# Side-chain changes in a minibinder against ribosomal RNA large subunit methyltransferase H

The site on ribosomal RNA large subunit methyltransferase H poses a mixed chemical problem: a binder must cover aliphatic and aromatic side chains, spread over helices and loops, while accommodating charged glutamates and arginines beside them. All structures and effects described here are computed, and none has been confirmed by experiment.

Target: MKCRLIATGERAPSWVAQGFAEYQKRLSHWMPLELVEIEPGLRGKGRDAQRATDDEGRRVLAALPKNAYVVALDVPGRPLSSEQLAQRMEHWRGQGRDLALLIGGPEGHSAEVLKSASESWSIGPLTLPHMLVRLIVAEQLYRAAAMLANHPYHRA

Starting binder: QYSQLERFVETLKYTLRIVLENMAPSFKSEKEREKFQKEIEKELQKFFRKEFGEDFTFKFDFDRFVRFRRR

Predicted starting complex, target first:
């Protein structure tokens, strides 16, 4: 199973990209992780935030792998412990499809994107800065993979 | 009453400490590591003051991690 992390937002600073790449490398044996960045739509200067979010959503959908199992990161989604995330990862692998994990822009996901999602995952009750979300998600995925492999990392 | 938010904040702090610890070999210098940590603290401080008010202070105790490693 390959995973495409589709992240809407500005290009991450080099320090975020460096941290993400560390976990991307560690995941490469268990679940190859690809990052796709979606530029945010224009906001302010007479631009409607809803229009920007809908535009972002169309580009997210265009970036989906064919026949993807789609998981949206969304505050109202299902909260998961590390153990529960590991169980979900086994379920995702059993689908026989590539995985798409979606991180939305400042206003979250468009309605069209949420409609396409097979499930929604909540990392917490707050909308965190989007550049940090990708780093946290990569760490959480590796922790869950380490649990499935009985690797001591998950005990930290 | 304890809130889900308090548990989330403590989990977030723990997770970010683990991330910083795992990135430590990738930094070219201690100064670079400190800059990285301060950028994270700055972004989260702004976020949490927006959520909980201007008097809220978010702080990592990265010195405890460094002390453990130096032993």
């Amino acid at each position: 199973m390959k995973c495409r992390l589709i992240a809407t937002g500005e290009r991450a600073p080099s320090w975020v990209a460096q941290g993400f790449a560390e976990y991307q490398k560690r995941l490469s044996h268990w679940m190859p992780l690809e990052l796709v960045e979606i530029e945010p739509g224009l906001r302010g200067k007479g631009r409607d935030a809803q229009r920007a979010t809908d535009d972002e959503g169309r580009r997210v959908l265009a970036a989906l792998p064919k026949n993807a199992y789609v998981v949206a990161l969304d505050v109202p989604g299902r909260p998961l412990s590390s153990e529960q995330l590991a169980q979900r990862m086994e379920h995702w692998r059993g689908q026989g499809r590539d995985l798409a994990l979606l991180i939305g822009g400042p206003e979250g996901h468009s309605a069209e994107v949420l409609k396409s999602a097979s499930e929604s995952w909540s990392i917490g009750p707050l909308t965190l800065p989007h550049m940090l979300v990708r780093l946290i998600v990569a760490e959480q995925l590796y922790r869950a993979a380490a649990m499935l492999a009985n690797h001591p990392y998950h005990r930290a | 009453q304890y809130s889900q938010l308090e548990r989330f904040v403590e989990t977030l702090k723990y997770t970010l400490r683990i991330v910083l610890e795992n990135m430590a070999p990738s930094f070219k210098s201690e100064k670079e590591r400190e800059k990285f940590q301060k950028e994270i603290e700055k972004e989260l401080q702004k976020f949490f003051r927006k959520e909980f008010g201007e008097d809220f202070t978010f702080k990592f105790d990265f010195d405890r991690f460094v002390r453990f490693r130096r032993r």

The 71-residue binder meets the site with two helices. Each candidate is made from, and compared with, the best design so far, called the reference. Mutations are always in the binder, and target residues are labelled as such.

(1) L12F and V19M alter helix 1, where L12 packs against target L128 and I136, and V19 against target Y23, L135 and E139. Predicted affinity falls below the reference. No reliable pose emerges, possibly because the larger side chains crowd these contacts.

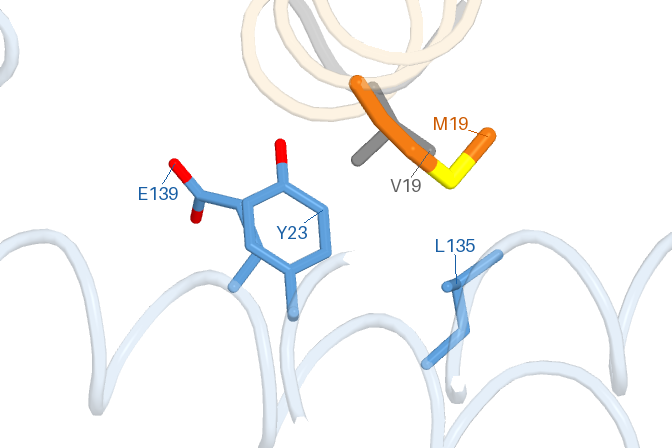
V19M beside target Y23, L135 and E139, with the old side chain gray, the new one orange and target residues blue. Each close-up shows one of several predicted models, with close polar atoms joined by dashes; the text counts only contacts that most of the models share.

(2) L16H and F48M replace residues grazing target I136 and L126, respectively, while V19Y changes the contact with target Y23, L135 and E139. This candidate is predicted to underperform the reference. Its placement is uncertain; tyrosine may be too bulky at position 19.

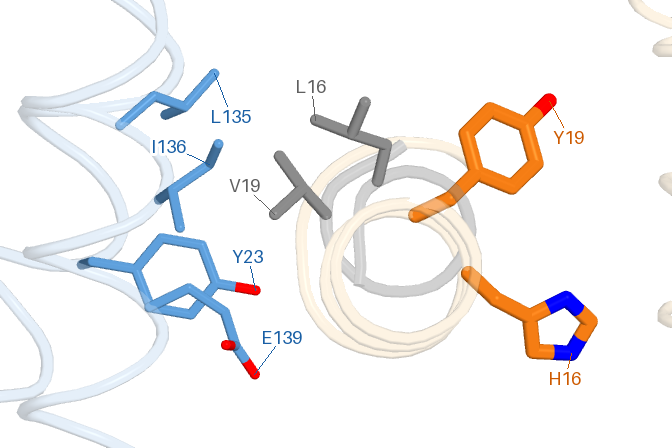
V19Y and L16H laid onto the earlier pose, near target Y23, L135, I136 and E139.

(3) L12Y, L16N and E39R change residues touching target L128 and I136, I136 alone, and W15, respectively. According to the model, binding decreases. No dependable pose forms, perhaps because polar groups now face hydrocarbon.

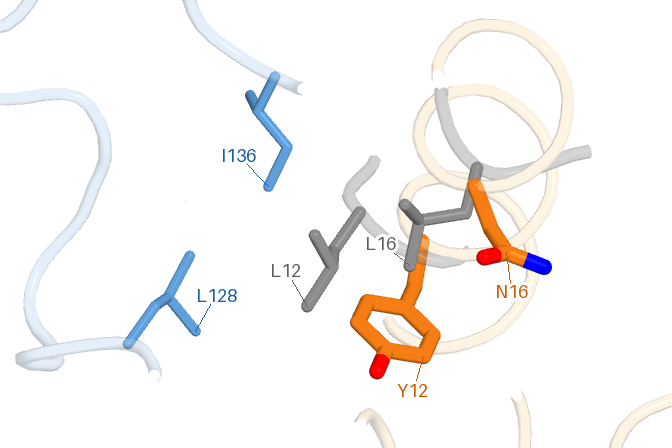
L12Y and L16N laid onto the earlier pose, near target L128 and I136.

(4) L5R, L44R and F47N replace side chains resting on target L126, L132 and the L126–P129 loop, respectively. Predicted engagement of the target wanes. The pose is unresolved, plausibly because charged and polar groups cover this nonpolar surface poorly.

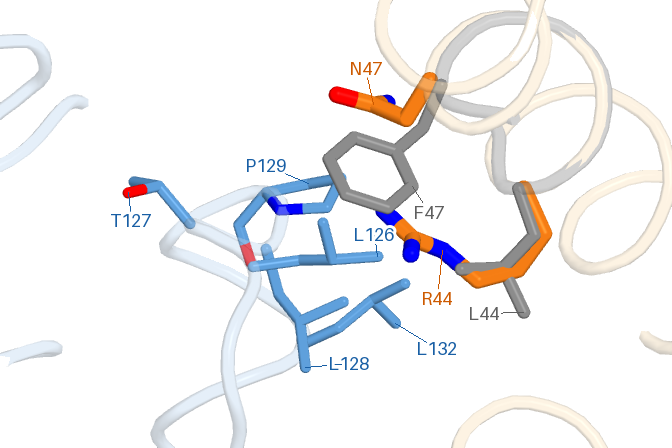
F47N and L44R laid onto the earlier pose, near target L126–P129 and L132.

(5) L5V, E39R and F47L alter contacts with target L126, W15 and the L126–P129 loop, respectively. In silico, the result looks neutral. The pose shifts: V5 grazes target L126, R39 has no steady partner and L47 retains only target P129. The lost contacts appear dispensable, which casts suspicion on positions 12 and 16 in candidate 3.

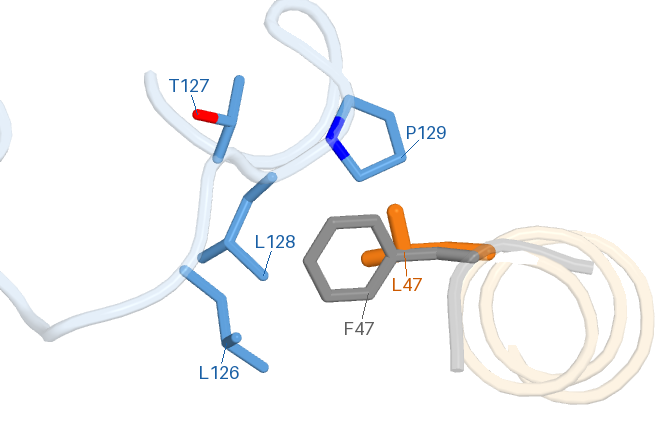
F47L beside target L126–P129.

(6) The binder is changed by V19I, F36Y and E43D. V19 touches target Y23, L135 and E139, F36 touches target W15, and E43 has no steady partner. Predicted binding improves, and this becomes the reference. I19 and Y36 keep their predecessors' partners, while D43 packs and hydrogen-bonds with target W15. The shorter acid may suit the indole NH, and isoleucine adds bulk while keeping valine's branching, but no mutation is isolated.

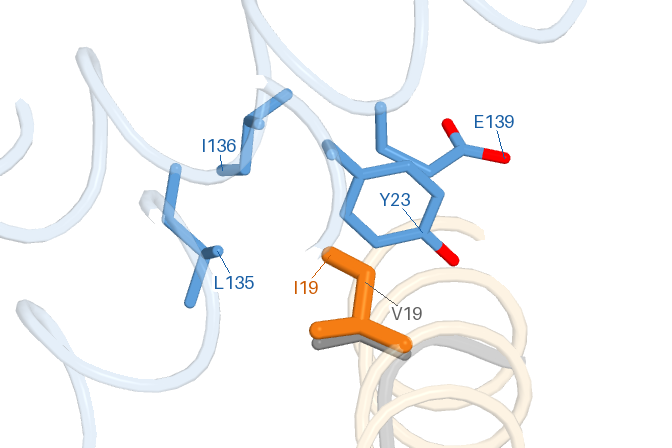
V19I among target Y23, L135, I136 and E139.

(7) Y14F, I18K and M23P affect a hydrogen bond to target H154, packing on target Y153, and packing on target Q18 and G19, respectively. Predicted affinity stands far below the reference. No reliable pose remains; proline may distort helix 1, compounding the lost hydroxyl and added charge.

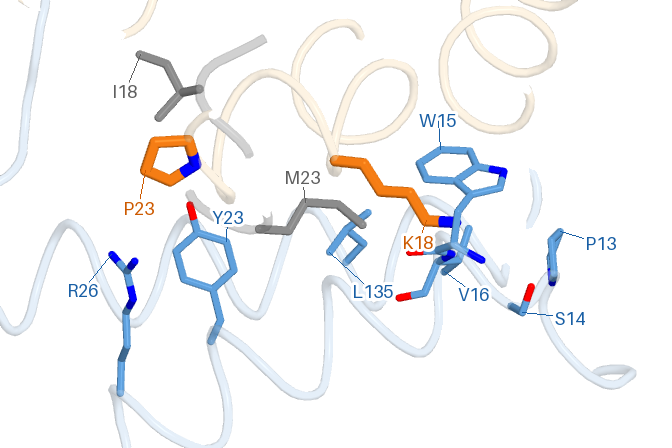
I18K and M23P laid onto the earlier pose, with target W15, Y23, R26 and L135.

(8) F8Y, N22S and M23H replace residues that lie along target G124–L126 and L128, hydrogen-bond to target R26, and touch target Q18 and G19, respectively. The candidate is predicted to underperform greatly. Its pose is undetermined, though added polarity at positions 8 and 23 is a possible cause.

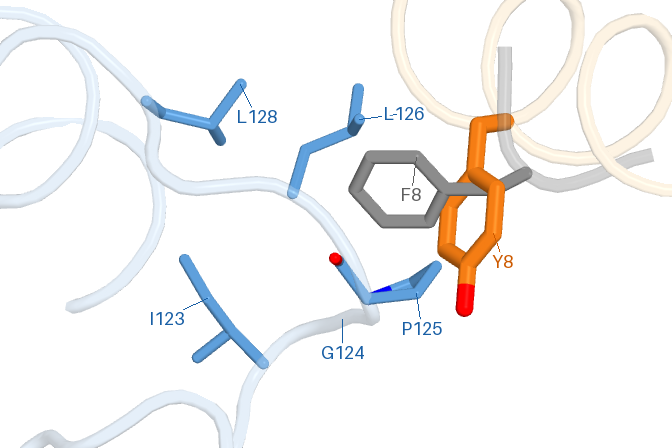
F8Y laid onto the earlier pose, beside target I123–L126 and L128.

(9) N22G removes a side chain hydrogen-bonded to target R26, and M23L replaces one touching target Q18 and G19. According to the model, binding increases, and both mutations enter the reference. The pose shifts, with G22 keeping a backbone hydrogen bond to target R26 and L23 packing on target G19, E22 and Y23. Binder T15 gains target I136 and binder L16 gains target W15 and L132, while some loop contacts lapse. Together, the mutations may let helix 1 settle against the target helices.

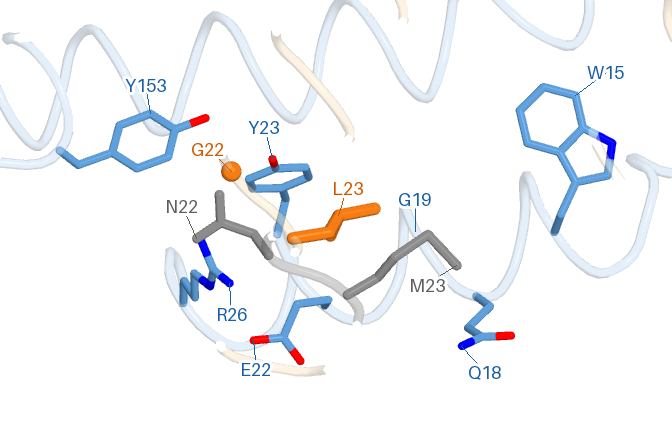
M23L and N22G near target G19, E22, Y23 and R26.

(10) L16M, I18L and L44F replace residues that pack on target W15 and L132, graze target Y23, E139, R143 and Y153, and rest on target P129, respectively. Predicted engagement wanes sharply. In a different pose, M16 has no steady partner, L18 meets target E22, Y23 and R26, and F44 meets target W15. These contacts apparently cannot replace the earlier fit.

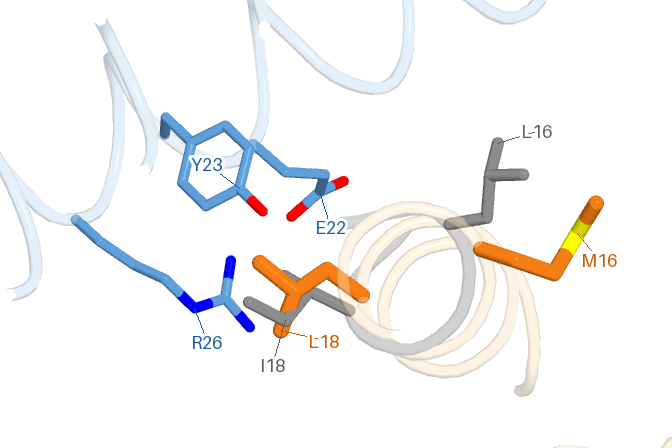
I18L and L16M near target E22, Y23 and R26, with the old binder laid onto the new pose.

(11) L16I, I19N and R71N alter the contact with target W15 and L132, the contact with target Y23, L135, I136 and E139, and the free tail, respectively. In silico, this looks like a large downgrade. The pose shifts, I16 disengages, N19 moves to target W15, and N71 stays free. An amide probably suits the largely nonpolar surroundings of I19 poorly.

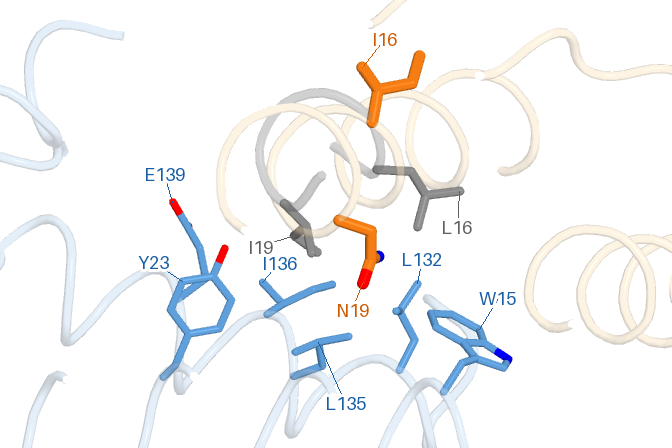
I19N and L16I with target W15, Y23, L132, L135, I136 and E139.

(12) Helix 2 is changed by I40V and L44M, whose original residues rest on target W15 and P129, respectively. What follows is a predicted impairment. The binder adopts another pose, with V40 only brushing target W15 and M44 moving onto it. The shorter valine may cover the indole less well.

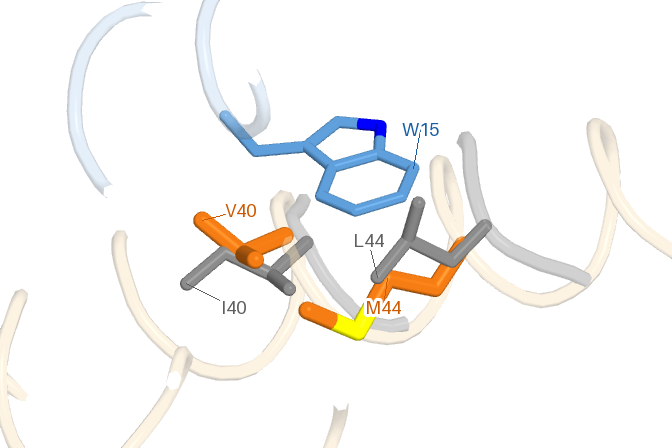
L44M and I40V near target W15, with the old binder laid onto the new pose.

(13) I18R replaces a residue grazing target Y23, E139, R143 and Y153, and F65W one without steady contact. Predicted affinity stands level with the reference. W65 remains free, while R18 lies against target R143, where repulsion may offset the added packing.

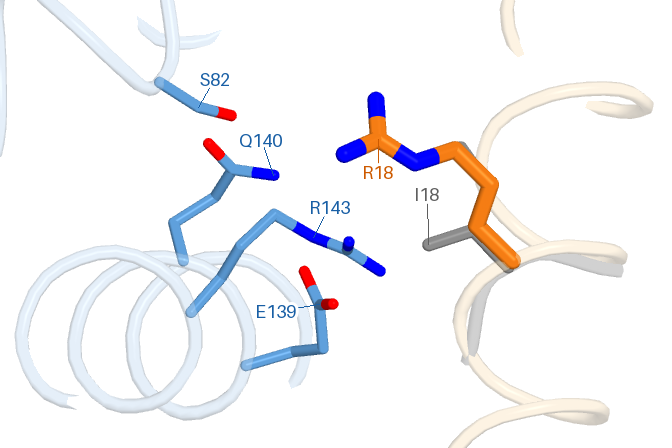
I18R near target E139, Q140 and R143.

(14) T15I changes a residue touching target I136, while R33F and E51K change residues without steady partners. This candidate is predicted to outperform the reference and replaces it. I15 spans target L128 and I136, F33 and K51 stay free, and binder L16 loses target W15. Exchanging a hydroxyl for hydrocarbon at this nonpolar patch is the likeliest explanation, although it is not tested alone.

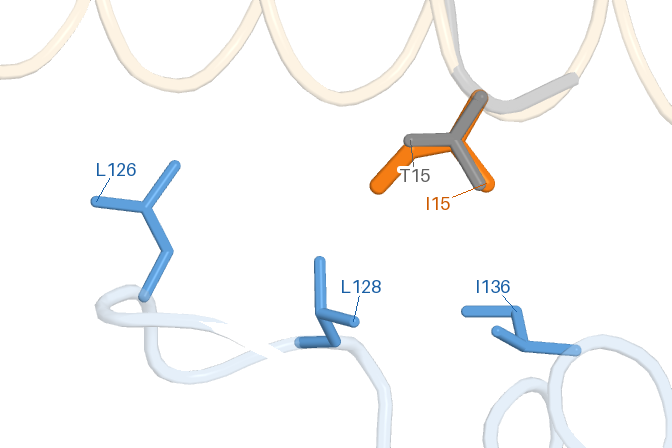
T15I near target L126, L128 and I136.

(15) I18R alters a light contact with target Y23, E139 and R143, and Q37K a residue with no steady partner. According to the model, binding is essentially unaffected. K37 stays free, and R18 hydrogen-bonds to the backbone of target A156, a gain perhaps cancelled by the like charge of target R143.

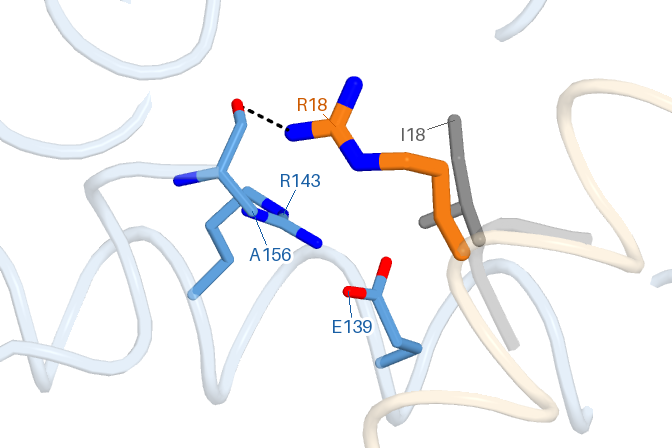
I18R near target E139, R143 and A156.

(16) I19L, G22L and I40S change residues contacting target Y23, L135, I136 and E139, target R26, and target W15, respectively. Predicted engagement drops steeply. The pose shifts: L19 loses target I136 and E139, L22 packs on target Y23, R26 and Y153, and S40 stays on target W15. Binder I15 and L16 lose their nonpolar partners, suggesting that the altered shapes displace helix 1.

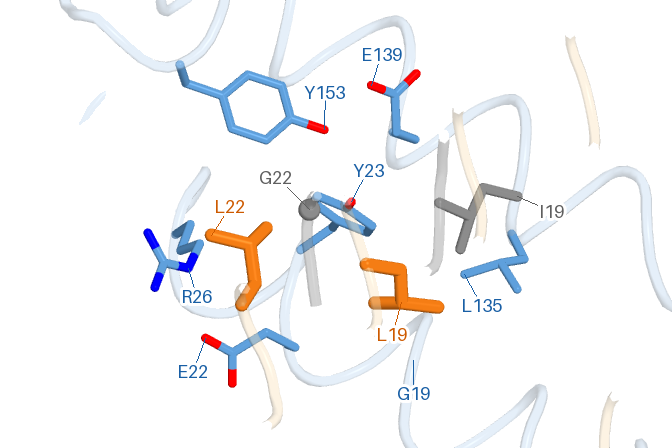
I19L and G22L among target Y23, R26, L135, E139 and Y153.

(17) F8R, I18L and I40R replace residues that pack on target L126 and L128, graze target Y23, E139 and R143, and cover target W15, respectively. In silico, this looks like a major downgrade. In a shifted pose, R8 touches target P125 and L126, L18 remains peripheral and R40 stays on target W15. Binder I15 loses target L128, and binder Y36 loses a hydrogen bond to the backbone of target W15. Charges probably sit poorly at these nonpolar contacts.

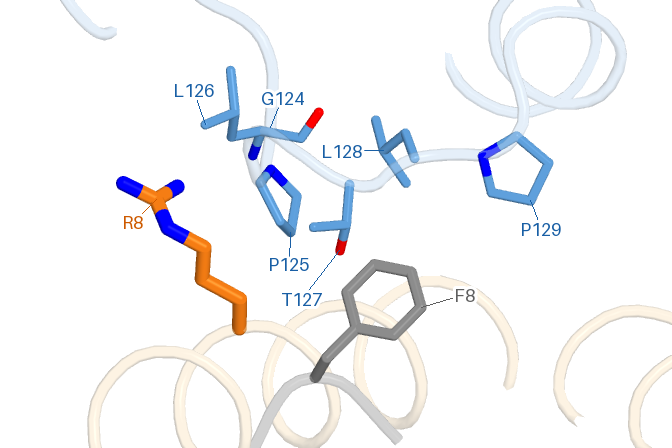
F8R beside target G124–P129.

The best design is candidate 14, carrying T15I, V19I, N22G, M23L, R33F, F36Y, E43D and E51K. Its interface is modelled with confidence, and its predicted binding far exceeds that of the start.

Final binder: QYSQLERFVETLKYILRIILEGLAPSFKSEKEFEKYQKEIEKDLQKFFRKKFGEDFTFKFDFDRFVRFRRR

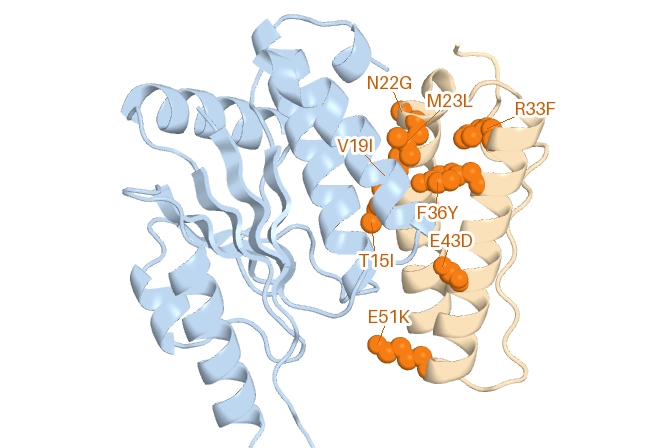
The final complex, with the target pale blue, the binder pale orange and side chains that differ from the start as orange spheres.

Because mutations come in groups, preferences at single positions remain inferences. The predictions favor a nonpolar face on helix 1: binder F8 on target L126 and L128, I15 on target L128 and I136, L16 on target L132, and a compact, branched I19 on target L135 and I136. They also favor binder G22 paired with L23, which offer a backbone hydrogen bond to target R26 and packing on target G19, E22 and Y23. On helix 2, they favor enclosing target W15 with aliphatic binder I40 and the hydrogen-bonding Y36 and D43, while retaining leucine at 44.

Binder positions 18, 39 and 47 tolerate some changes without predicted gain. The predictions argue against aromatics at binder position 12, larger or polar residues at 19, proline at 23, and charged or polar replacements at 8, 16, 40 and 44.